Student: The target is 5-formyltetrahydrofolate cyclo-ligase from Candidatus Atribacteria bacterium HGW-Atribacteria-1. Its site offers largely hydrophobic strands bordered by aromatic and charged residues.

Target sequence: MSIKMGKNIFVPIILPECINLAPSKIFDFDIELEKGKKGILEPKKEYYRLFPTENIDLIIVPGVAFDLSGNRIGRGFGYYDNFLRKVRSSAKIIALAFEMQIVKKIITDKNDILVHKIITEKRIINSI

Starting 63-residue minibinder: MTDEQIKKLKESLRKIQTDPDYLEELLAAFTSEDFKDRAAAATQMGIFIQGIDDDFFKRLFSQ

Structure prediction before any mutation:
């Protein structure tokens, strides 16, 4: 019996209600993914495999900017702010960012979920 | 995303999917060349992962 196993990978899909992302499981990254309108990879519709958001263990979250406290600026539509409120409390949220995306202070809604760890080419920021 | 960034992202995702040690190694390792390509793609889309237990998180977040 192996005690080490690979991981299951999911990417976001947009559901037909406002500001509603859900995880979709991906098996084959060449066959199942396509470039969307912004050049961002997304699943082809025939490969949508909805997965419960609360069962995700780790989120690598996108952002435009981050601060040392774990606040994040996204593209402004609130998709990830809404999504992150649905993950279970024990899930971990990490950002991979360039150092130039780290800013001094971001003013956010008090209900927004903080990023736990930010990793740049220069350092690891443990924000909580 | 450029075609090269997409290629690098897919390679990383396949390794996370198939090699049980790769995710921890990736998050611990920093090279400016590899990080640039991976971070550029990761800053533009979310990646969600399942199959991680508490011992992995203890190792990752113990520092």
């Amino acid at each position: 019996m192996s005690i080490k196993m690979g991981k299951n990978i999911f990417v976001p899909i947009i559901l037909p209600e406002c500001i509603n992302l859900a995880p979709s499981k991906i098996f084959d990254f060449d066959i199942e993914l396509e470039k969307g309108k912004k050049g961002i990879l997304e699943p082809k519709k025939e490969y949508y495999r909805l997965f419960p958001t609360e069962n995700i263990d780790l989120i690598i979250v996108p952002g435009v900017a981050f601060d040392l406290s774990g606040n994040r600026i996204g593209r402004g539509f609130g998709y990830y702010d809404n999504f992150l409120r649905k993950v279970r409390s024990s899930a971990k949220i990490i950002a991979l960012a360039f150092e130039m995306q780290i800013v001094k202070k971001i003013i956010t809604d008090k209900n927004d979920i903080l990023v736990h760890k930010i990793i740049t080419e220069k350092r690891i920021i443990n924000s909580i | 995303m450029t075609d090269e960034q997409i290629k690098k992202l897919k390679e990383s995702l396949r390794k996370i999917q198939t090699d049980p040690d790769y995710l921890e190694e990736l998050l611990a390792a920093f090279t400016s060349e590899d990080f640039k390509d991976r971070a550029a793609a990761a800053t533009q889309m979310g990646i969600f992962i399942q199959g991680i237990d508490d011992d992995f998180f203890k190792r990752l977040f113990s520092q």

Tutor: The structures and outcomes we discuss are computed predictions, plausible but unverified by measurement. Each mutant carries substitutions in the binder and is compared with the parent, the best design so far.

Student: Binder Gln17, in the first helix, hydrogen-bonds to the backbones of target Lys7, Ile26 and Phe27 and rests on Phe29. Would Gln17→Ala be worth keeping?

Tutor: Not especially; predicted binding barely changes, so the parent stays. Alanine retains the Lys7 and Phe29 contacts, suggesting that glutamine's side-chain hydrogen bonds add little.

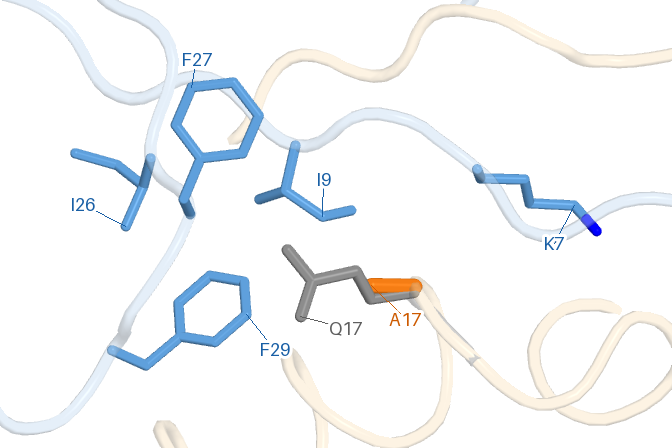
Gln17→Ala near target Lys7, Ile26, Phe27 and Phe29, with the old side chain gray, the new orange and target residues blue. Here and below, any dashes link polar atoms that lie close in one sampled model; some don't hold up in repeat predictions, and the text doesn't count them.

Student: Binder Lys10 touches target Phe29 and Leu41 and salt-bridges Asp30, while binder Phe57, in the fourth helix, meets target Asp57, Leu58 and Lys92. Will Lys10→His with Phe57→Lys engage the target more strongly?

Tutor: No, less strongly, by prediction. Histidine hydrogen-bonds to Asp30, and the new lysine bonds to target Ser90's backbone but leaves Asp57 and Leu58. Reduced hydrophobic packing at either position could be responsible.

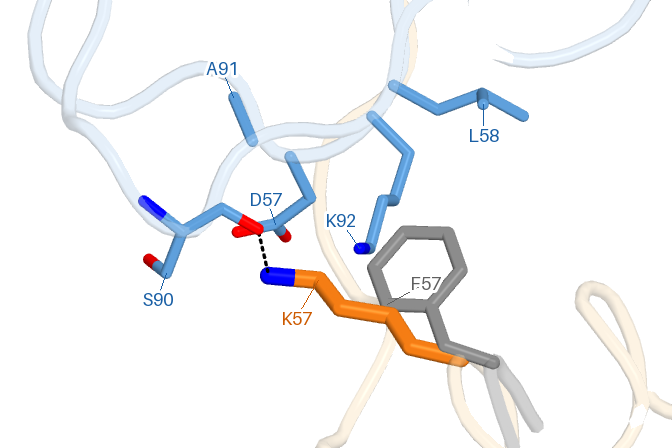
Phe57→Lys beside target Asp57, Leu58, Ser90 and Lys92.

Student: Binder Gly46, just before the strand, bonds through its backbone to target Tyr80. Gln50, within that strand, bonds to target Asn8 and touches Phe10 and Phe51. Would you expect Gly46→Glu with Gln50→Met to loosen the hold?

Tutor: Yes, the modelled hold loosens. Glutamate meets target Pro12, Ile40, Pro62 and Tyr80, perhaps too nonpolar a setting for a charge. Methionine loses Phe51 and the side-chain bond to Asn8, so either may contribute.

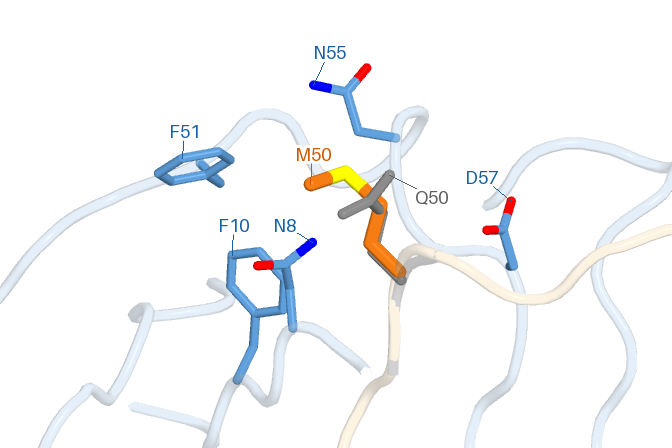
Gln50→Met beside target Asn8, Phe10 and Phe51.

Student: Binder Ile6, in the first helix, lies against target Lys35 and Leu41. Is Ile6→Glu, combined with Gln50→Asp in the strand, predicted to make a better binder?

Tutor: No, it is predicted comparable, and the parent stays. Glutamate salt-bridges Lys35, while aspartate keeps hydrogen bonds to target Asn8. Both charges find polar partners, which may explain the tolerance.

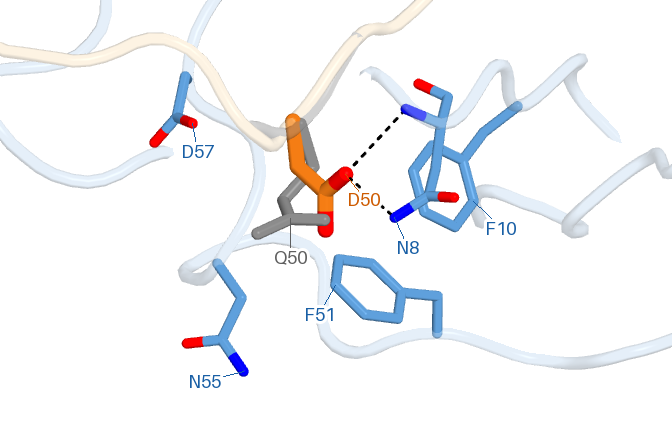
Gln50→Asp beside target Asn8, Phe10 and Phe51.

Student: Binder Leu9 only grazes target Leu41, and its neighbour Lys10 pairs with target Asp30. With Leu9→His and Lys10→Ala, does the binder become less sticky?

Tutor: Yes, it is predicted less sticky. Histidine remains peripheral, while alanine loses the salt bridge and most packing. That bridge also disappears in the harmless Gln17→Ala mutant, so lost packing or the histidine may matter more.

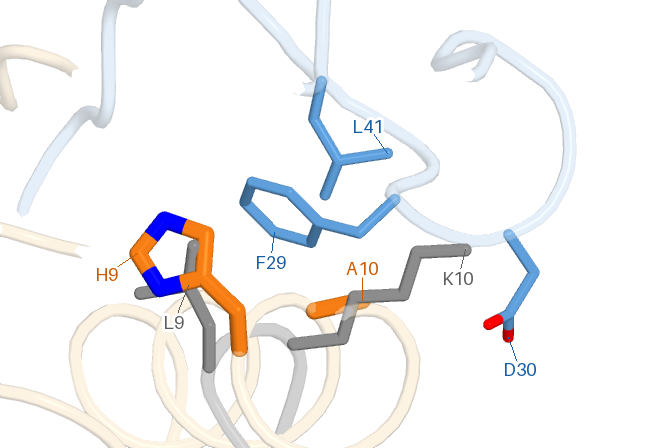
Leu9→His and Lys10→Ala near target Phe29, Asp30 and Leu41.

Student: Binder Ile49, in the strand, contacts target Lys7, Ile9 and Leu58, and binder Ile6 touches target Lys35 and Leu41. How does Ile6→Ser with Ile49→Ala affect affinity?

Tutor: Computed affinity decreases. Alanine preserves the backbone bonds to target Asp57 and Leu58 but loses the side-chain packing, and serine loses Lys35. Both smaller residues probably bury less surface.

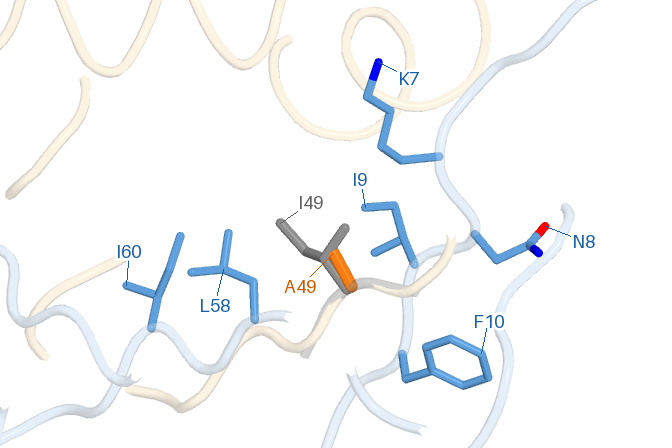
Ile49→Ala among target Lys7, Ile9 and Leu58.

Student: Binder loop residue Phe35 touches target Ala97, Ile119, Thr120 and Glu121. Binder Ala39, in the third helix, touches target Phe98. Would Phe35→Asn with Ala39→Val be worth adopting?

Tutor: Yes, predicted binding improves, and this becomes the parent. Asparagine has no lasting target contact, but valine reaches both Ala97 and Phe98, and binder Thr43 gains a backbone bond to target Gly63. The helix may seat better, though neither substitution can be credited alone.

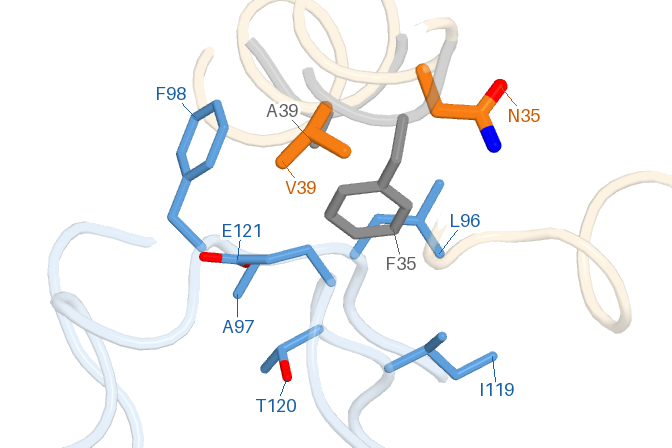
Phe35→Asn and Ala39→Val near target Ala97, Phe98 and Ile119.

Student: Binder loop residue Met45 nestles against target Val11, Ile40 and Leu41, and binder Gln50 bonds to target Asn8. Will Met45→Phe with Gln50→Asn strengthen engagement?

Tutor: No, modelled engagement weakens. Phenylalanine keeps the same partners, and asparagine even adds a bond to target Asn55's backbone. These contacts don't explain the decline.

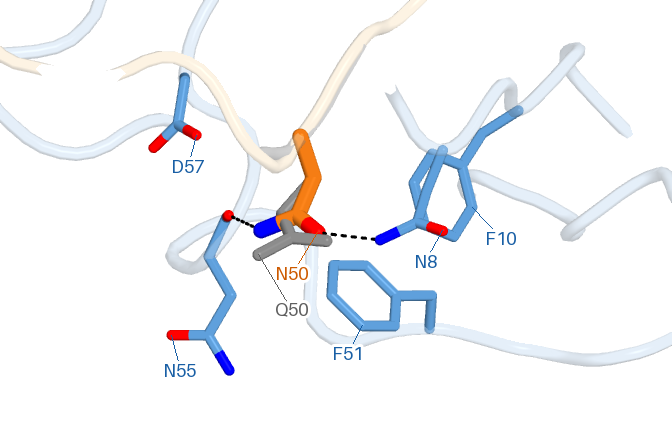
Gln50→Asn beside target Asn8, Phe10 and Asn55.

Student: Binder Lys10 still pairs with target Asp30, and binder Ile49 touches target Lys7, Ile9 and Leu58. Would Lys10→Glu with Ile49→Leu loosen the hold?

Tutor: Yes, the predicted hold loosens greatly. Glutamate puts a negative charge near Asp30, and leucine loses Lys7. Repulsion is a likely cause, possibly compounded by a poorer strand fit.

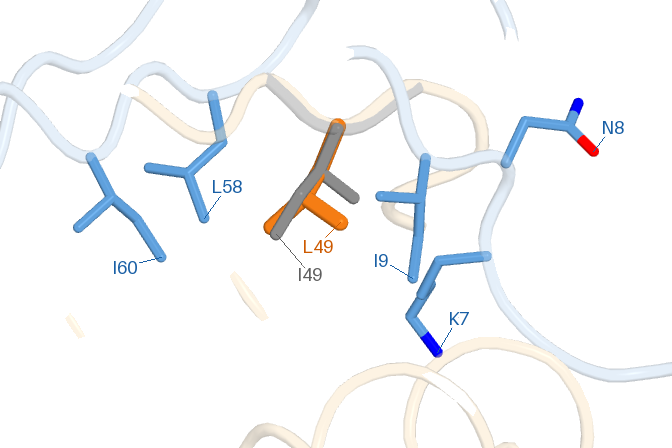
Ile49→Leu among target Lys7, Ile9 and Leu58.

Student: Binder Leu27, in the second helix, leans on target Ile119. Is the Leu27→Tyr mutant the better binder?

Tutor: No, it is predicted worse. Tyrosine keeps Ile119 and hydrogen-bonds to target Lys117, but binder Asp21 and Leu23 lose target Lys4 and Lys7, respectively. The larger ring may displace the helix.

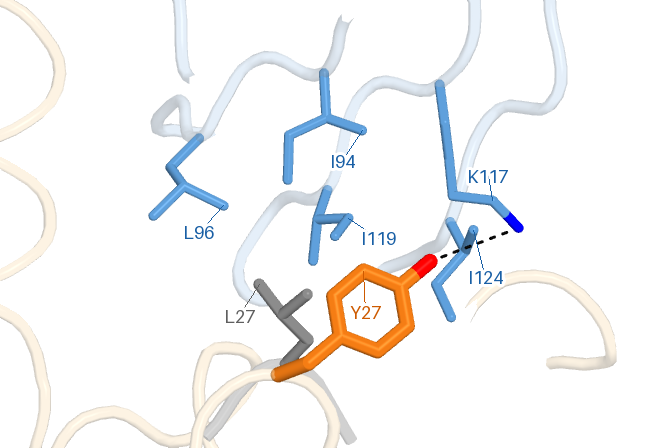
Leu27→Tyr near target Lys117 and Ile119.

Student: Binder Phe61, in the fourth helix, sits against target Lys92, Ile94, His116 and Lys117. Does Phe61→Trp make the binder less sticky?

Tutor: No, it is predicted stickier, and it becomes the parent. Tryptophan touches the same residues, so its broader ring probably covers this patch more fully, including the lysines' nonpolar stems.

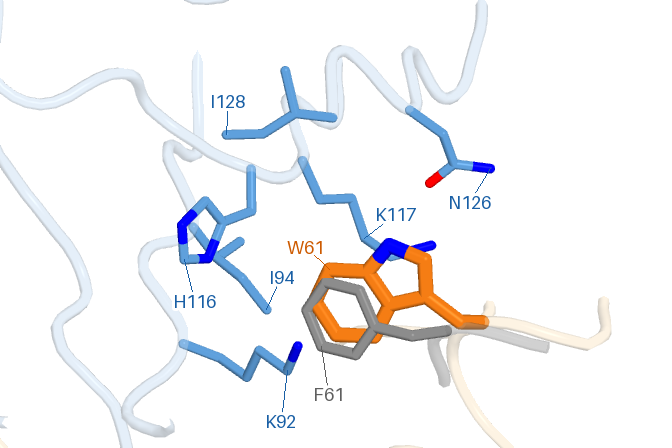
Phe61→Trp against target Lys92, Ile94, His116 and Lys117.

Student: Binder Leu13, in the first helix, touches target Phe29, and binder Leu23, in the second, touches target Lys7. What does Leu13→Tyr with Leu23→Pro do to affinity?

Tutor: Computed affinity falls sharply. Tyrosine adds target Val11 and proline retains Lys7, but binder Asp21 loses its salt bridge to target Lys4. Proline may distort its helix, or tyrosine may crowd the interface.

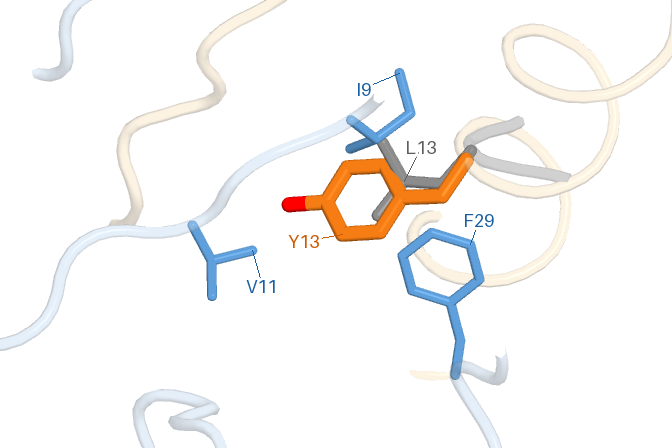
Leu13→Tyr near target Ile9, Val11 and Phe29.

Student: Binder Leu23 and Ile49 both touch target Lys7. Would Leu23→Arg with Ile49→Val be worth keeping?

Tutor: No, predicted binding declines steeply. Arginine finds no stable target partner, while valine keeps isoleucine's contacts. A charge replacing leucine may disturb the packing, though the smaller valine could also contribute.

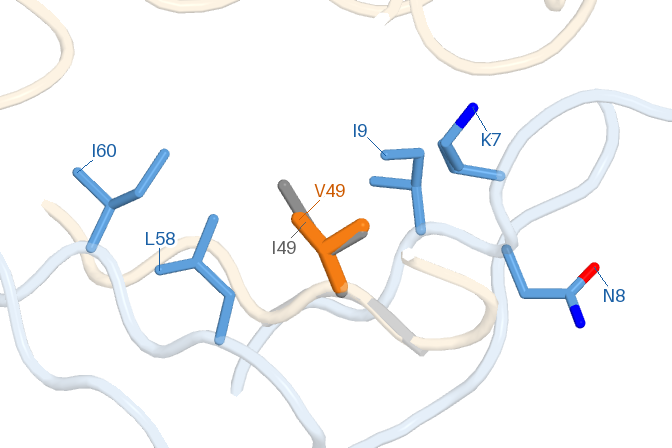
Ile49→Val among target Lys7, Ile9 and Leu58.

Student: Binder Leu60, in the fourth helix, meets target Lys117 through both packing and a backbone hydrogen bond. Will Leu60→Asn engage the target more strongly?

Tutor: No, less strongly in the prediction. Asparagine keeps only the backbone bond, and binder Phe57 and Trp61 lose target Leu58 and His116, respectively. Leucine's nonpolar bulk probably helps seat this helix.

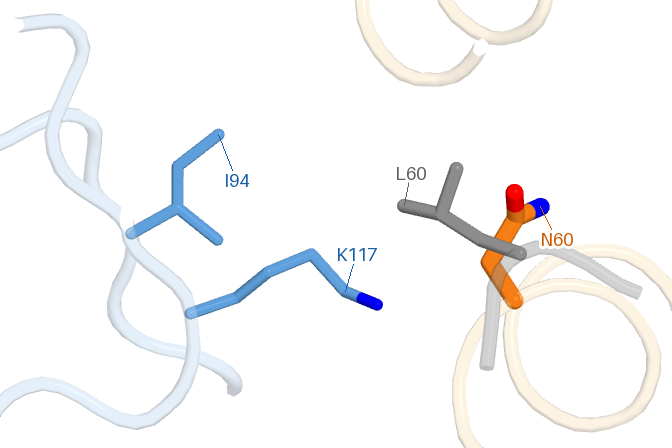
Leu60→Asn beside target Ile94 and Lys117.

Student: In the current parent, Gln17 touches target Ile9 and Phe29 and bonds to the Ile26 and Phe27 backbones. Would Gln17→Ala loosen the hold here?

Tutor: No, the expected hold is about the same, and the parent stays. Alanine merely brushes the target, again suggesting that glutamine's contacts are dispensable.

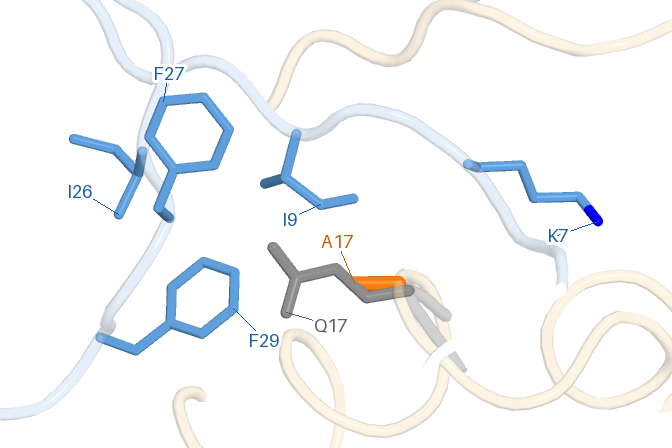
Gln17→Ala near target Ile9, Ile26, Phe27 and Phe29.

Student: Binder Leu60 and Trp61 share target Lys117, with tryptophan also covering Lys92, Ile94 and His116. Is Leu60→Ser with Trp61→Phe predicted better?

Tutor: No, predicted worse. Serine keeps just the backbone bond to Lys117, and phenylalanine loses His116. This fits the single substitutions, which suggest that both positions benefit from nonpolar bulk.

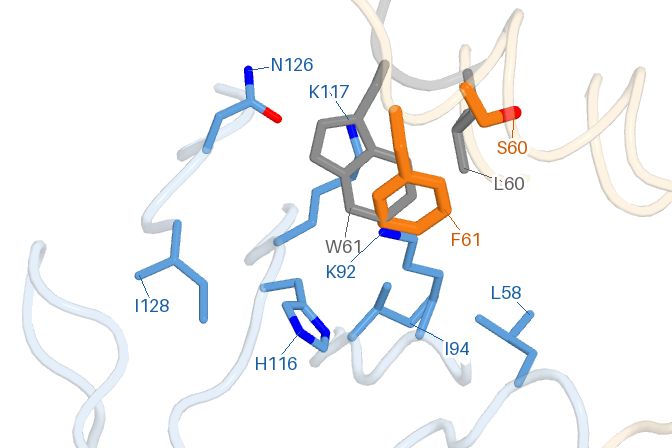
Leu60→Ser and Trp61→Phe near target Ile94, His116 and Lys117.

Student: Binder strand residue Ile47 pairs backbones with target Ile60. Binder Ile52, in the following loop, touches target Lys7 and Leu58 and bonds to Asp57. With Ile47→Leu and Ile52→Phe, is the binder less sticky?

Tutor: Yes, it is predicted far less sticky. Both positions keep their partners, so their contacts offer little explanation. Leucine's lower strand preference or phenylalanine's bulk might be responsible.

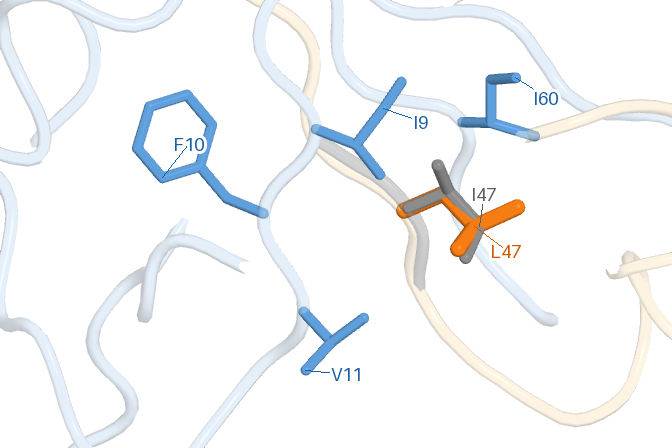
Ile47→Leu among target Ile9, Val11 and Ile60.

Student: Binder loop residue Phe30 lies on target Lys122, Arg123 and Ile124, and binder Ile52 on target Lys7 and Leu58. How does Phe30→Arg with Ile52→Val affect affinity?

Tutor: Predicted affinity increases, making this the parent. Arginine keeps phenylalanine's partners and hydrogen-bonds to the backbones of target Glu121 and Lys122. Valine trades packing against Leu58 for target Asp57. The new bonds may anchor arginine's loop, but the two effects aren't separated.

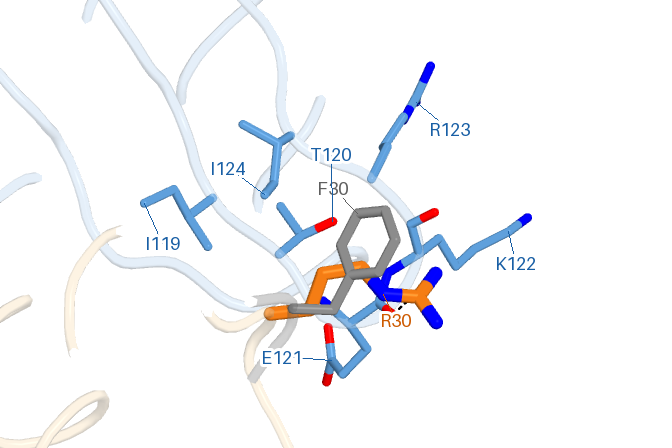
Phe30→Arg beside target Glu121, Lys122, Arg123 and Ile124.

Student: Binder Val39 now contacts target Leu96, Ala97 and Phe98, and binder Trp61's patch extends to target Asn126. Would Val39→Ala with Trp61→Phe be worth adopting?

Tutor: No, predicted binding drops greatly. Alanine retains only Phe98, and phenylalanine loses Asn126. Shrinking both side chains probably leaves two separate patches underfilled.

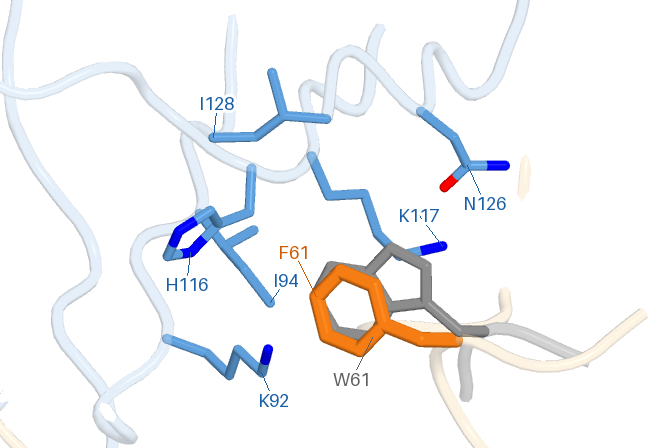
Trp61→Phe near target Lys92, Ile94, Lys117 and Asn126.

Student: Which design is best overall?

Tutor: The one carrying Phe30→Arg, Phe35→Asn, Ala39→Val, Ile52→Val and Phe61→Trp. It is predicted to be far better than the start, with a confidently modelled interface.

Its sequence: MTDEQIKKLKESLRKIQTDPDYLEELLAARTSEDNKDRVAAATQMGIFIQGVDDDFFKRLWSQ

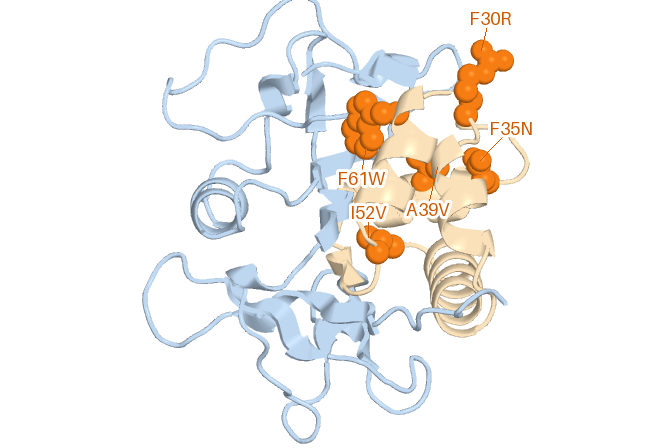
The final complex, with the target pale blue, the binder pale orange and side chains differing from the start as orange spheres.

Student: So what does this target want from a binder?

Tutor: The predictions favor a central binder strand that pairs backbones with target Asn8, Phe10, Asp57, Leu58 and Ile60. It carries branched Ile47 and Ile49, polar Gln50, and extensively packed Phe48, which no mutant tests.

Around it, they favor nonpolar bulk: binder Val39 against target Leu96 to Phe98, binder Leu60 against target Lys117, and binder Trp61 over target Lys92 and Ile94. The best design also places positive Lys10 beside target Asp30, and Arg30 where it can donate hydrogen bonds to target backbone. Binder position 17 tolerates alanine.

They disfavor tyrosine at binder position 27 and small polar residues at 60. Less certainly, since these substitutions come in pairs, they argue against negative charge at 10 or 46, proline or arginine at 23, phenylalanine at 52, lysine at 57, and replacing either strand isoleucine.